Mutating a nanobody against a nucleotidyl transferase domain

The target is a polymerase nucleotidyl transferase domain-containing protein from Desulfarculus sp.

Target sequence: MSPQAVNSARAAQELAHRIAPVLRRFGVVRAGLFGSVARGEAGPASDVDLLVEYQPGRRLRLRDLVALHDEVERVAGRKAQVIEYRLLRERIRERVLAEQVPVL

Starting nanobody, numbered sequentially rather than by antibody convention: EVQLVESGGGLVQTGGSLRLSCTASGSTPNIIAMGWYRQVPGTQYELVAGILRNGSTTYEDSVKGRFTISRDNAKNTLYLQMNSLKPEDTGMYYCAGYFSKKFSYSWGQGTQVTVSS

Co-folded model of the target and the binder:
């Protein structure tokens, strides 16, 4: 990313665009970026925080979880954390959902 | 070679709780994901819950909100906390470790979970 100030909403949307095809291949039906990337506070070392919801009835294997994570990191170019929406801690849920940048 | 040993299974009433443990020993540094699979006899194994080295998790739809996977890296132990158990949760539960570069699993011998009405 340019060292000059870049519109953070544009950067998050461009990242979302790169990630969305990966998520579709793994049966994700809803997703959002959250955390520092979504708030426009990301630095060069910031992780990508991603919320996902899988298609109901989706049979996931450990290899699928690994492959999804690896592909997200590859297209994002940095470390990623993938968290399911239903696992958000209640304390932060409202804030996180309000700040998220839709991916799917 | 990695050895995985499960424990914590048993008989419990509907609505009860159990905590499964899986201790890994041997050459563990290349396990990048761990999880719990279960099998009803005559069916395929299903991933119940999985966790990556970085802490990212996933759960089967029928257990979400009731089961929690966690890992204690200091003890090389994987846990499955099972709450609000149902008869449908009955099955043999297996701990699995996954090696991405070899595309292979290490499996435990299994621990039986039986949920009575």
């Amino acid at each position: 990313m340019s060292p000059q100030a870049v519109n953070s909403a544009r950067a998050a949307q461009e990242l979302a665009h790169r990630i969305a095809p990966v998520l579709r291949r793994f049966g994700v039906v809803r997703a959002g970026l959250f955390g520092s990337v979504a708030r426009g506070e990301a630095g060069p070392a910031s992780d990508v925080d991603l919320l996902v919801e899988y298609q109901p009835g989706r049979r996931l294997r450990l290899r699928d979880l690994v492959a999804l994570h690896d592909e997200v990191e590859r297209v994002a170019g940095r470390k990623a954390q993938v968290i399911e929406y239903r696992l958000l801690r209640e304390r932060i849920r409202e804030r996180v959902l309000a700040e998220q940048v839709p991916v799917l | 070679e990695v050895q995985l040993v499960e424990s914590g299974g048993g008989l419990v009433q509907t609505g009860g709780s159990l905590r499964l443990s899986c201790t890994a020993s041997g050459s563990t540094p290349n396990i990048i994901a761990m999880g719990w699979y279960r099998q009803v006899p005559g069916t395929q194994y299903e991933l119940v819950a999985g966790i990556l080295r970085n802490g990212s998790t996933t759960y089967e739809d029928s257990v979400k909100g009731r089961f929690t996977i966690s890992r204690d890296n200091a003890k090389n132990t994987l846990y499955l906390q099972m709450n609000s158990l149902k008869p449908e949760d009955t099955g043999m539960y297996y701990c699995a470790g996954y090696f991405s570069k070899k595309f292979s699993y290490s499996w435990g011998q299994g621990t039986q979970v039986t949920v009575s009405s």

Every structure and binding outcome here is computed, not measured.

1. Q: Binder A33 (CDR1) grazes target L62 and V66, while Y105 (CDR3) rests on L62 and hydrogen-bonds to the R63 backbone. If A33I/Y105Q were the only change, would predicted binding stay the same? A: No, it would decrease. The variant has no reliable pose, and either crowding or lost aromatic contact could be responsible.

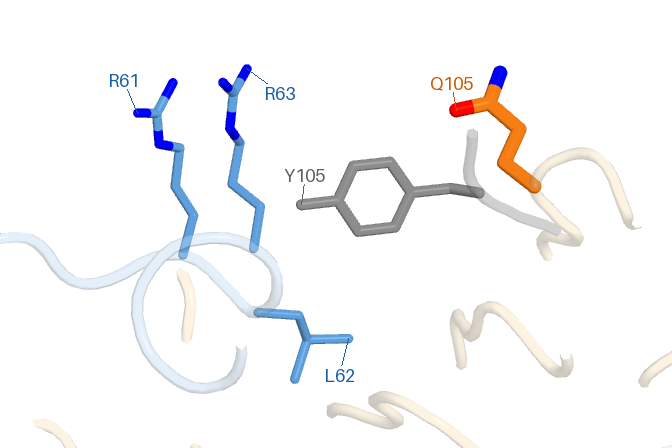
Y105Q overlaid on the earlier pose near target R61, L62 and R63, with the old side chain gray, the new one orange and target residues blue. Here and below, any dashes link polar atoms that lie close in one sampled model; the text follows the consensus of the predictions, so the two can differ.

2. Q: In CDR2, T58 touches target L60 and L65 and hydrogen-bonds to E84. Binder Y59 contacts target L87, and its backbone bonds to E84 and R86. Should we expect T58H/Y59R to improve binding? A: No, expect no meaningful change. Histidine preserves threonine's contacts, and arginine keeps all but the E84 bond. The starting design remains the incumbent.

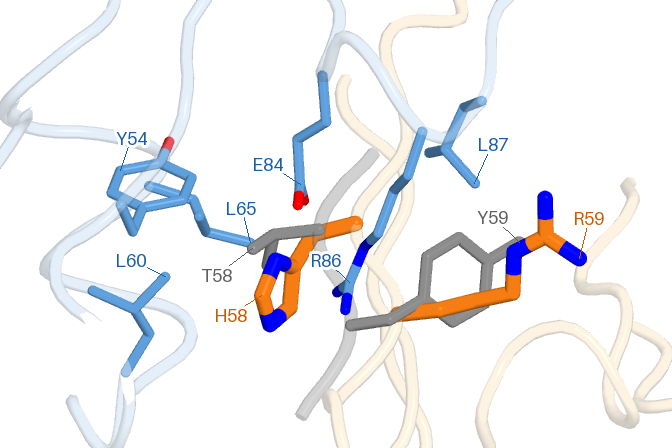
T58H/Y59R beside target L60, L65, E84, R86 and L87.

3. Q: G50 (CDR2) lightly brushes target L62 and L65, and Y59 meets E84, R86 and L87. Can I order G50V/Y59Q without worrying about losing binding? A: No, predicted binding drops. No dependable pose emerges. Valine may not fit where glycine sat, though its effect is not isolated.

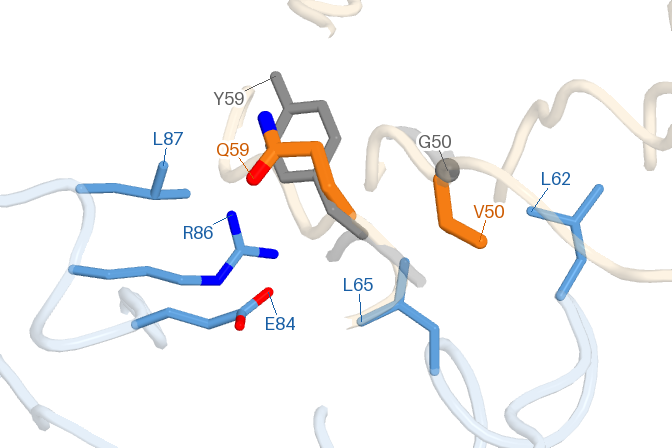
G50V/Y59Q overlaid on the earlier pose near target L62, L65, E84, R86 and L87.

4. Q: G35 (CDR1) just reaches target L62, and Y105 contacts L62 and R63. Would the nanobody bind better or worse after G35S/Y105L? A: Worse, the prediction suggests. Its placement is uncertain, leaving no contacts to explain the decline.

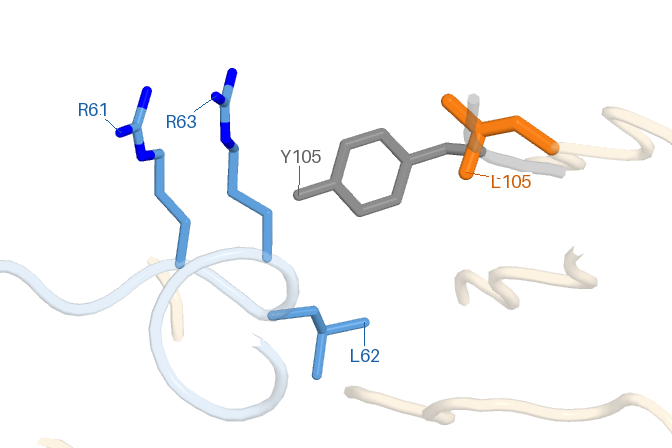
Y105L overlaid on the earlier pose near target R61, L62 and R63.

5. Q: F103 (CDR3) has no steady contact with the target. How would predicted binding shift with F103D? A: It would probably strengthen. Aspartate forms a salt bridge with target R63, apparently putting an idle position to work. This variant becomes the incumbent.

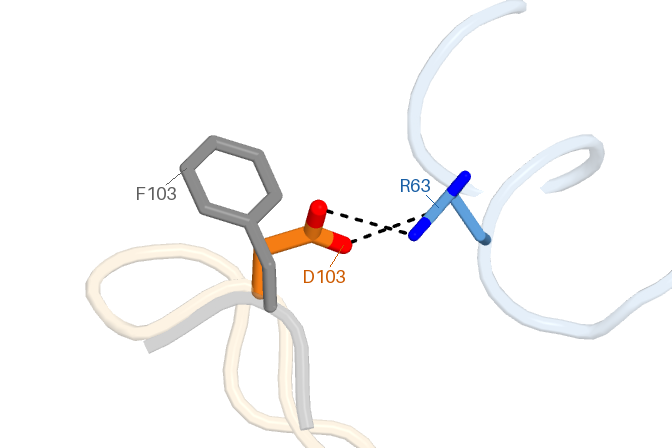
F103D beside target R63.

6. Q: S56 (CDR2) hydrogen-bonds to the backbone of target V82, while T58 touches L65 and bonds to E84. Is S56D/T58K a good or bad idea? A: Good idea, predicted affinity rises. D56 keeps the backbone bond and nestles against target Q81 and V82. K58 gives up the E84 bond but lies against target Y54 and L65. The broader contact may explain the gain, and both mutations carry forward.

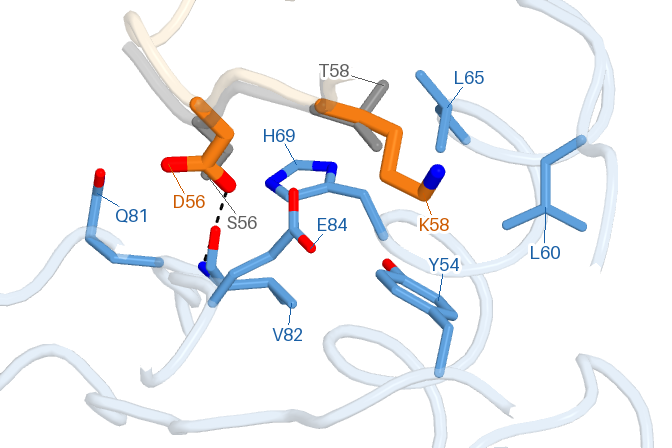
S56D/T58K beside target Y54, L65, Q81, V82 and E84.

7. Q: G35 skims target L62, while Y59 contacts L87 and bonds through its backbone to E84. With only G35A/Y59H changed, would predicted binding stay the same? A: No, it would fall sharply, with no trustworthy pose. Both variants replacing G35 have declined, hinting that space there is tight.

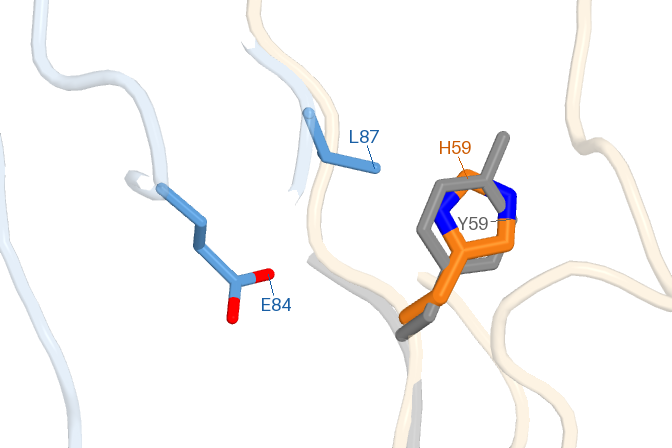
Y59H overlaid on the earlier pose near target E84 and L87.

8. Q: G50 sits at the edge of target L62 and L65, and N54 (CDR2) hydrogen-bonds to H69 and the A80 backbone. Should we expect G50V/N54T to help? A: No, expect a large decline. The complex cannot be placed with confidence. G50V is again a suspect, but threonine might also disrupt asparagine's bonds.

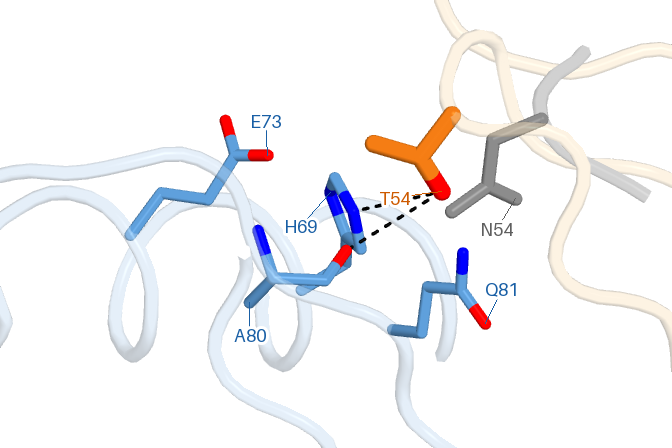
N54T near target H69, E73, A80 and Q81.

9. Q: G35 makes glancing contact with target L62, and Y98 (CDR3) lies across L62, R63 and V66. Is G35S/Y98R safe to order? A: No, predicted binding drops steeply, and no convincing pose appears. Serine may crowd the interface, or arginine may suit this largely hydrophobic patch poorly, especially beside positive R63.

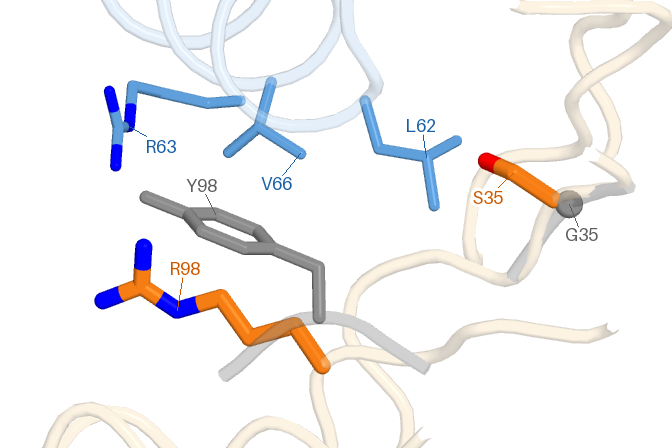
G35S/Y98R overlaid on the earlier pose near target L62, R63 and V66.

10. Q: S100 (CDR3) only grazes target V66. Would binding be better or worse after S100K? A: Better, by prediction. Lysine leans on V66 and forms a salt bridge with target D70, so both its length and charge probably help. S100K joins the incumbent.

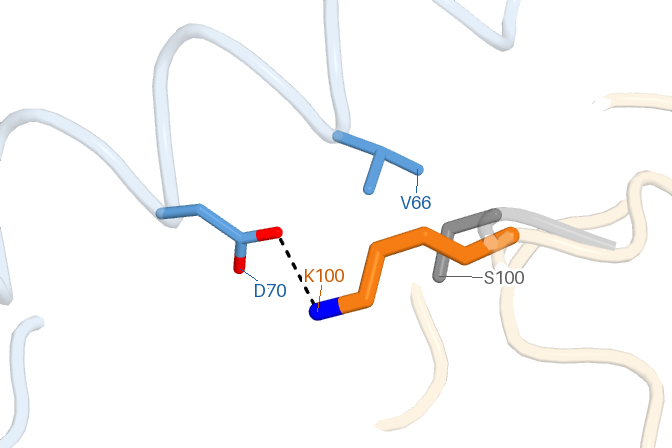
S100K beside target V66 and D70.

11. Q: N54 bonds to target H69 and the A80 backbone. D56 touches Q81 and V82, bonding to the latter's backbone. How would predicted binding shift with N54S/D56Y? A: It would likely weaken. Serine keeps the H69 bond and tyrosine finds one to target Y54, but the bonds to A80 and V82 disappear, as does binder Y59's to E84. Losing these anchors plausibly outweighs the addition.

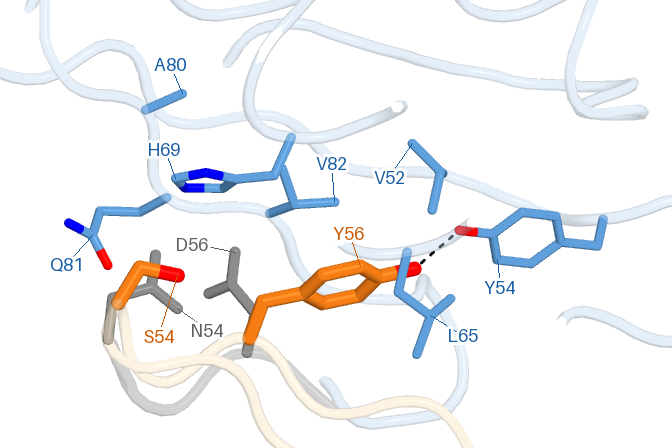
N54S/D56Y beside target Y54, H69, A80, Q81 and V82.

12. Q: I32 (CDR1) rests on target V66, and A96 (CDR3) has marginal contact with L62. Is I32V/A96G a good or bad idea? A: Neither, really. Predicted binding holds steady. The smaller residues keep the same contacts, suggesting the removed atoms contribute little. The incumbent stays.

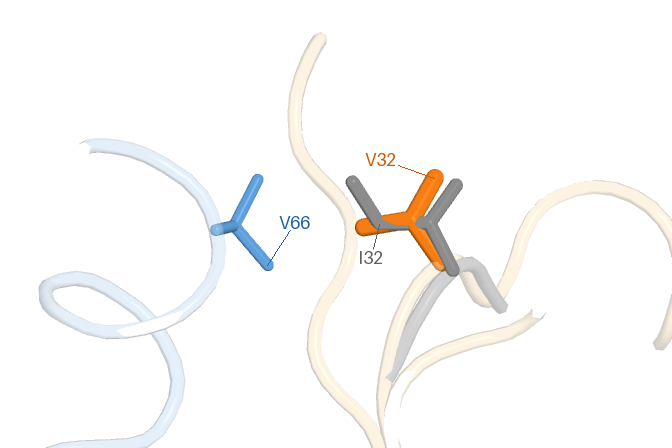
I32V beside target V66.

13. Q: Y98 covers target L62, R63 and V66. If Y98V were the only difference, would predicted binding stay the same? A: No, it would decrease greatly. Valine retains L62 and R63 but misses V66. Salt bridges from binder K100 to target D70 and binder E46 to target R59 also vanish. The ring probably both covers the patch and steadies the pose.

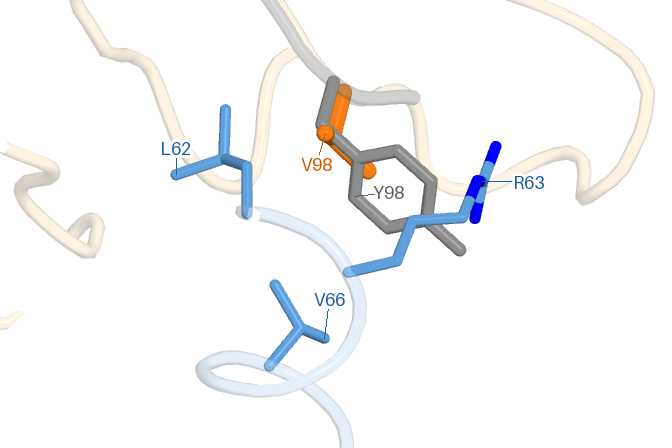
Y98V beside target L62, R63 and V66.

14. Q: L52 (CDR2) sits against target L65, V66 and H69. Should we expect L52F to improve binding? A: No, expect a steep decline. Phenylalanine touches the same residues, but binder N54 loses its H69 bond. Binder D56 bonds to H69 instead, and binder D61 gains a salt bridge with target R86. The bulkier ring may distort a snug fit, though the contacts alone hardly explain so large a drop.

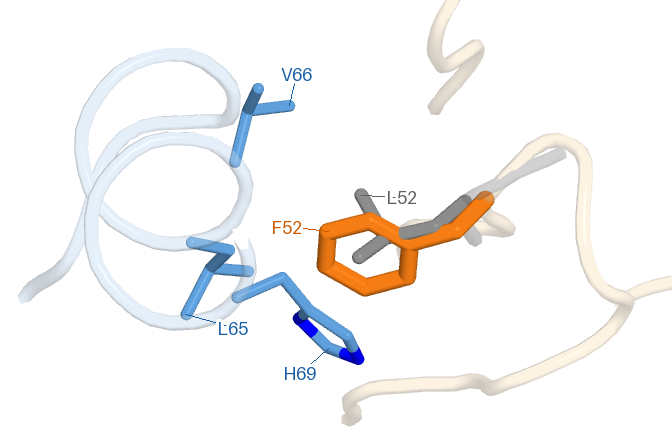
L52F beside target L65, V66 and H69.

15. Q: I32 contacts target V66, while Y105 lies on L62 and bonds to the R63 backbone. Can I order I32W/Y105D without risking binding? A: Yes, predicted binding improves. Tryptophan stays on V66, while aspartate only brushes L62 and loses the backbone bond. Binder K64 also loses a salt bridge with target E84. These contacts do not explain the gain, though a larger surface on V66 or negative charge near R63 might. Both mutations carry forward.

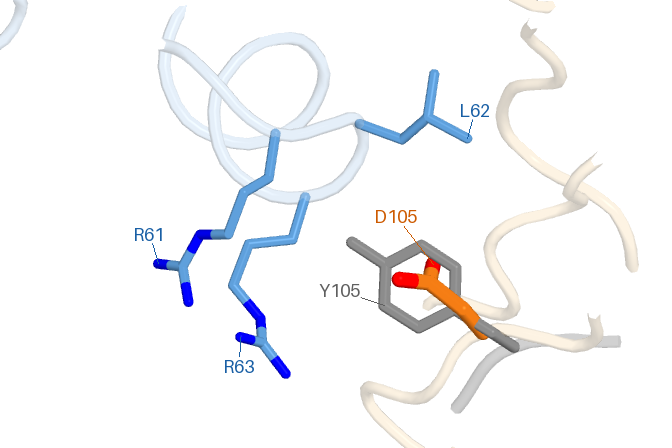
Y105D near target R61, L62 and R63.

16. Q: D103 holds target R63 through a salt bridge and a backbone hydrogen bond. Would binding be better or worse after D103W? A: Worse, in the prediction. Tryptophan loses both and scarcely reaches R63. Like the original phenylalanine, it suggests a ring cannot replace the charge here.

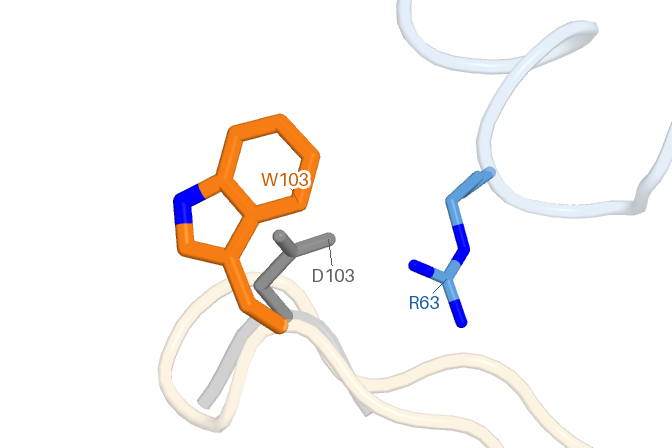
D103W beside target R63.

17. Q: K101 (CDR3) makes no lasting target contact. How would predicted binding shift with K101R? A: It would probably not shift. Arginine keeps the charge and likewise finds no partner. The incumbent stays.

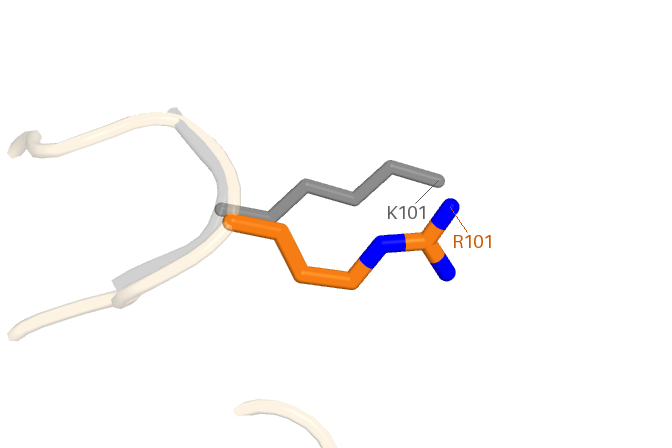
K101R, with no target residue close enough to draw.

18. Q: F99 (CDR3) has no consistent target contact. Is F99D a good or bad idea? A: Neither. Predicted binding is about the same. Aspartate also stays clear of the target, so its charge presumably has nothing to act on. The incumbent stays.

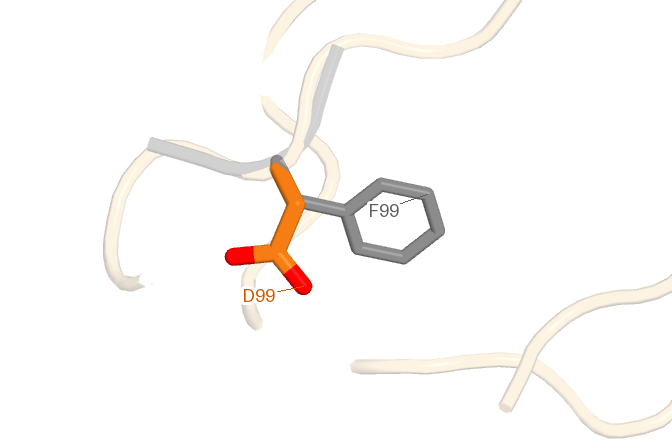
F99D, with no target residue close enough to draw.

The best design carries I32W/S56D/T58K/S100K/F103D/Y105D. It is predicted to bind far better than the start, with a confidently modelled interface.

Final sequence: EVQLVESGGGLVQTGGSLRLSCTASGSTPNIWAMGWYRQVPGTQYELVAGILRNGDTKYEDSVKGRFTISRDNAKNTLYLQMNSLKPEDTGMYYCAGYFKKKDSDSWGQGTQVTVSS

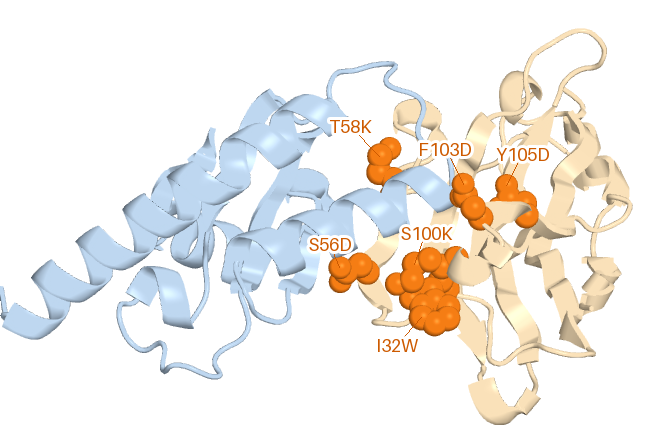
The final complex, with the target pale blue, the binder pale orange and side chains differing from the start as orange spheres.

So what does this target want? The predictions favor hydrophobic cover over target L62, L65 and V66, supplied by binder W32, A33, Y98 and L52 along with framework Y37 and L47. Position 98 does much better with tyrosine than valine, and 52 with leucine than phenylalanine.

Around that core, they favor charges with partners: aspartate at binder 103 for target R63, and lysine at 100 for target D70. In CDR2, the favored arrangement has N54 bonding to target H69 and A80, D56 to V82, and Y59's backbone to E84, with K58 against target Y54 and L65. S56D/T58K and I32W/Y105D earn credit only as pairs.

The predictions argue against aromatics at binder 103 and against the paired N54S/D56Y swap. Enlarging G35, G50 or A33 also looks risky, although none was changed alone. The mutations tried at 99 and 101, which lack steady target contact, make little predicted difference.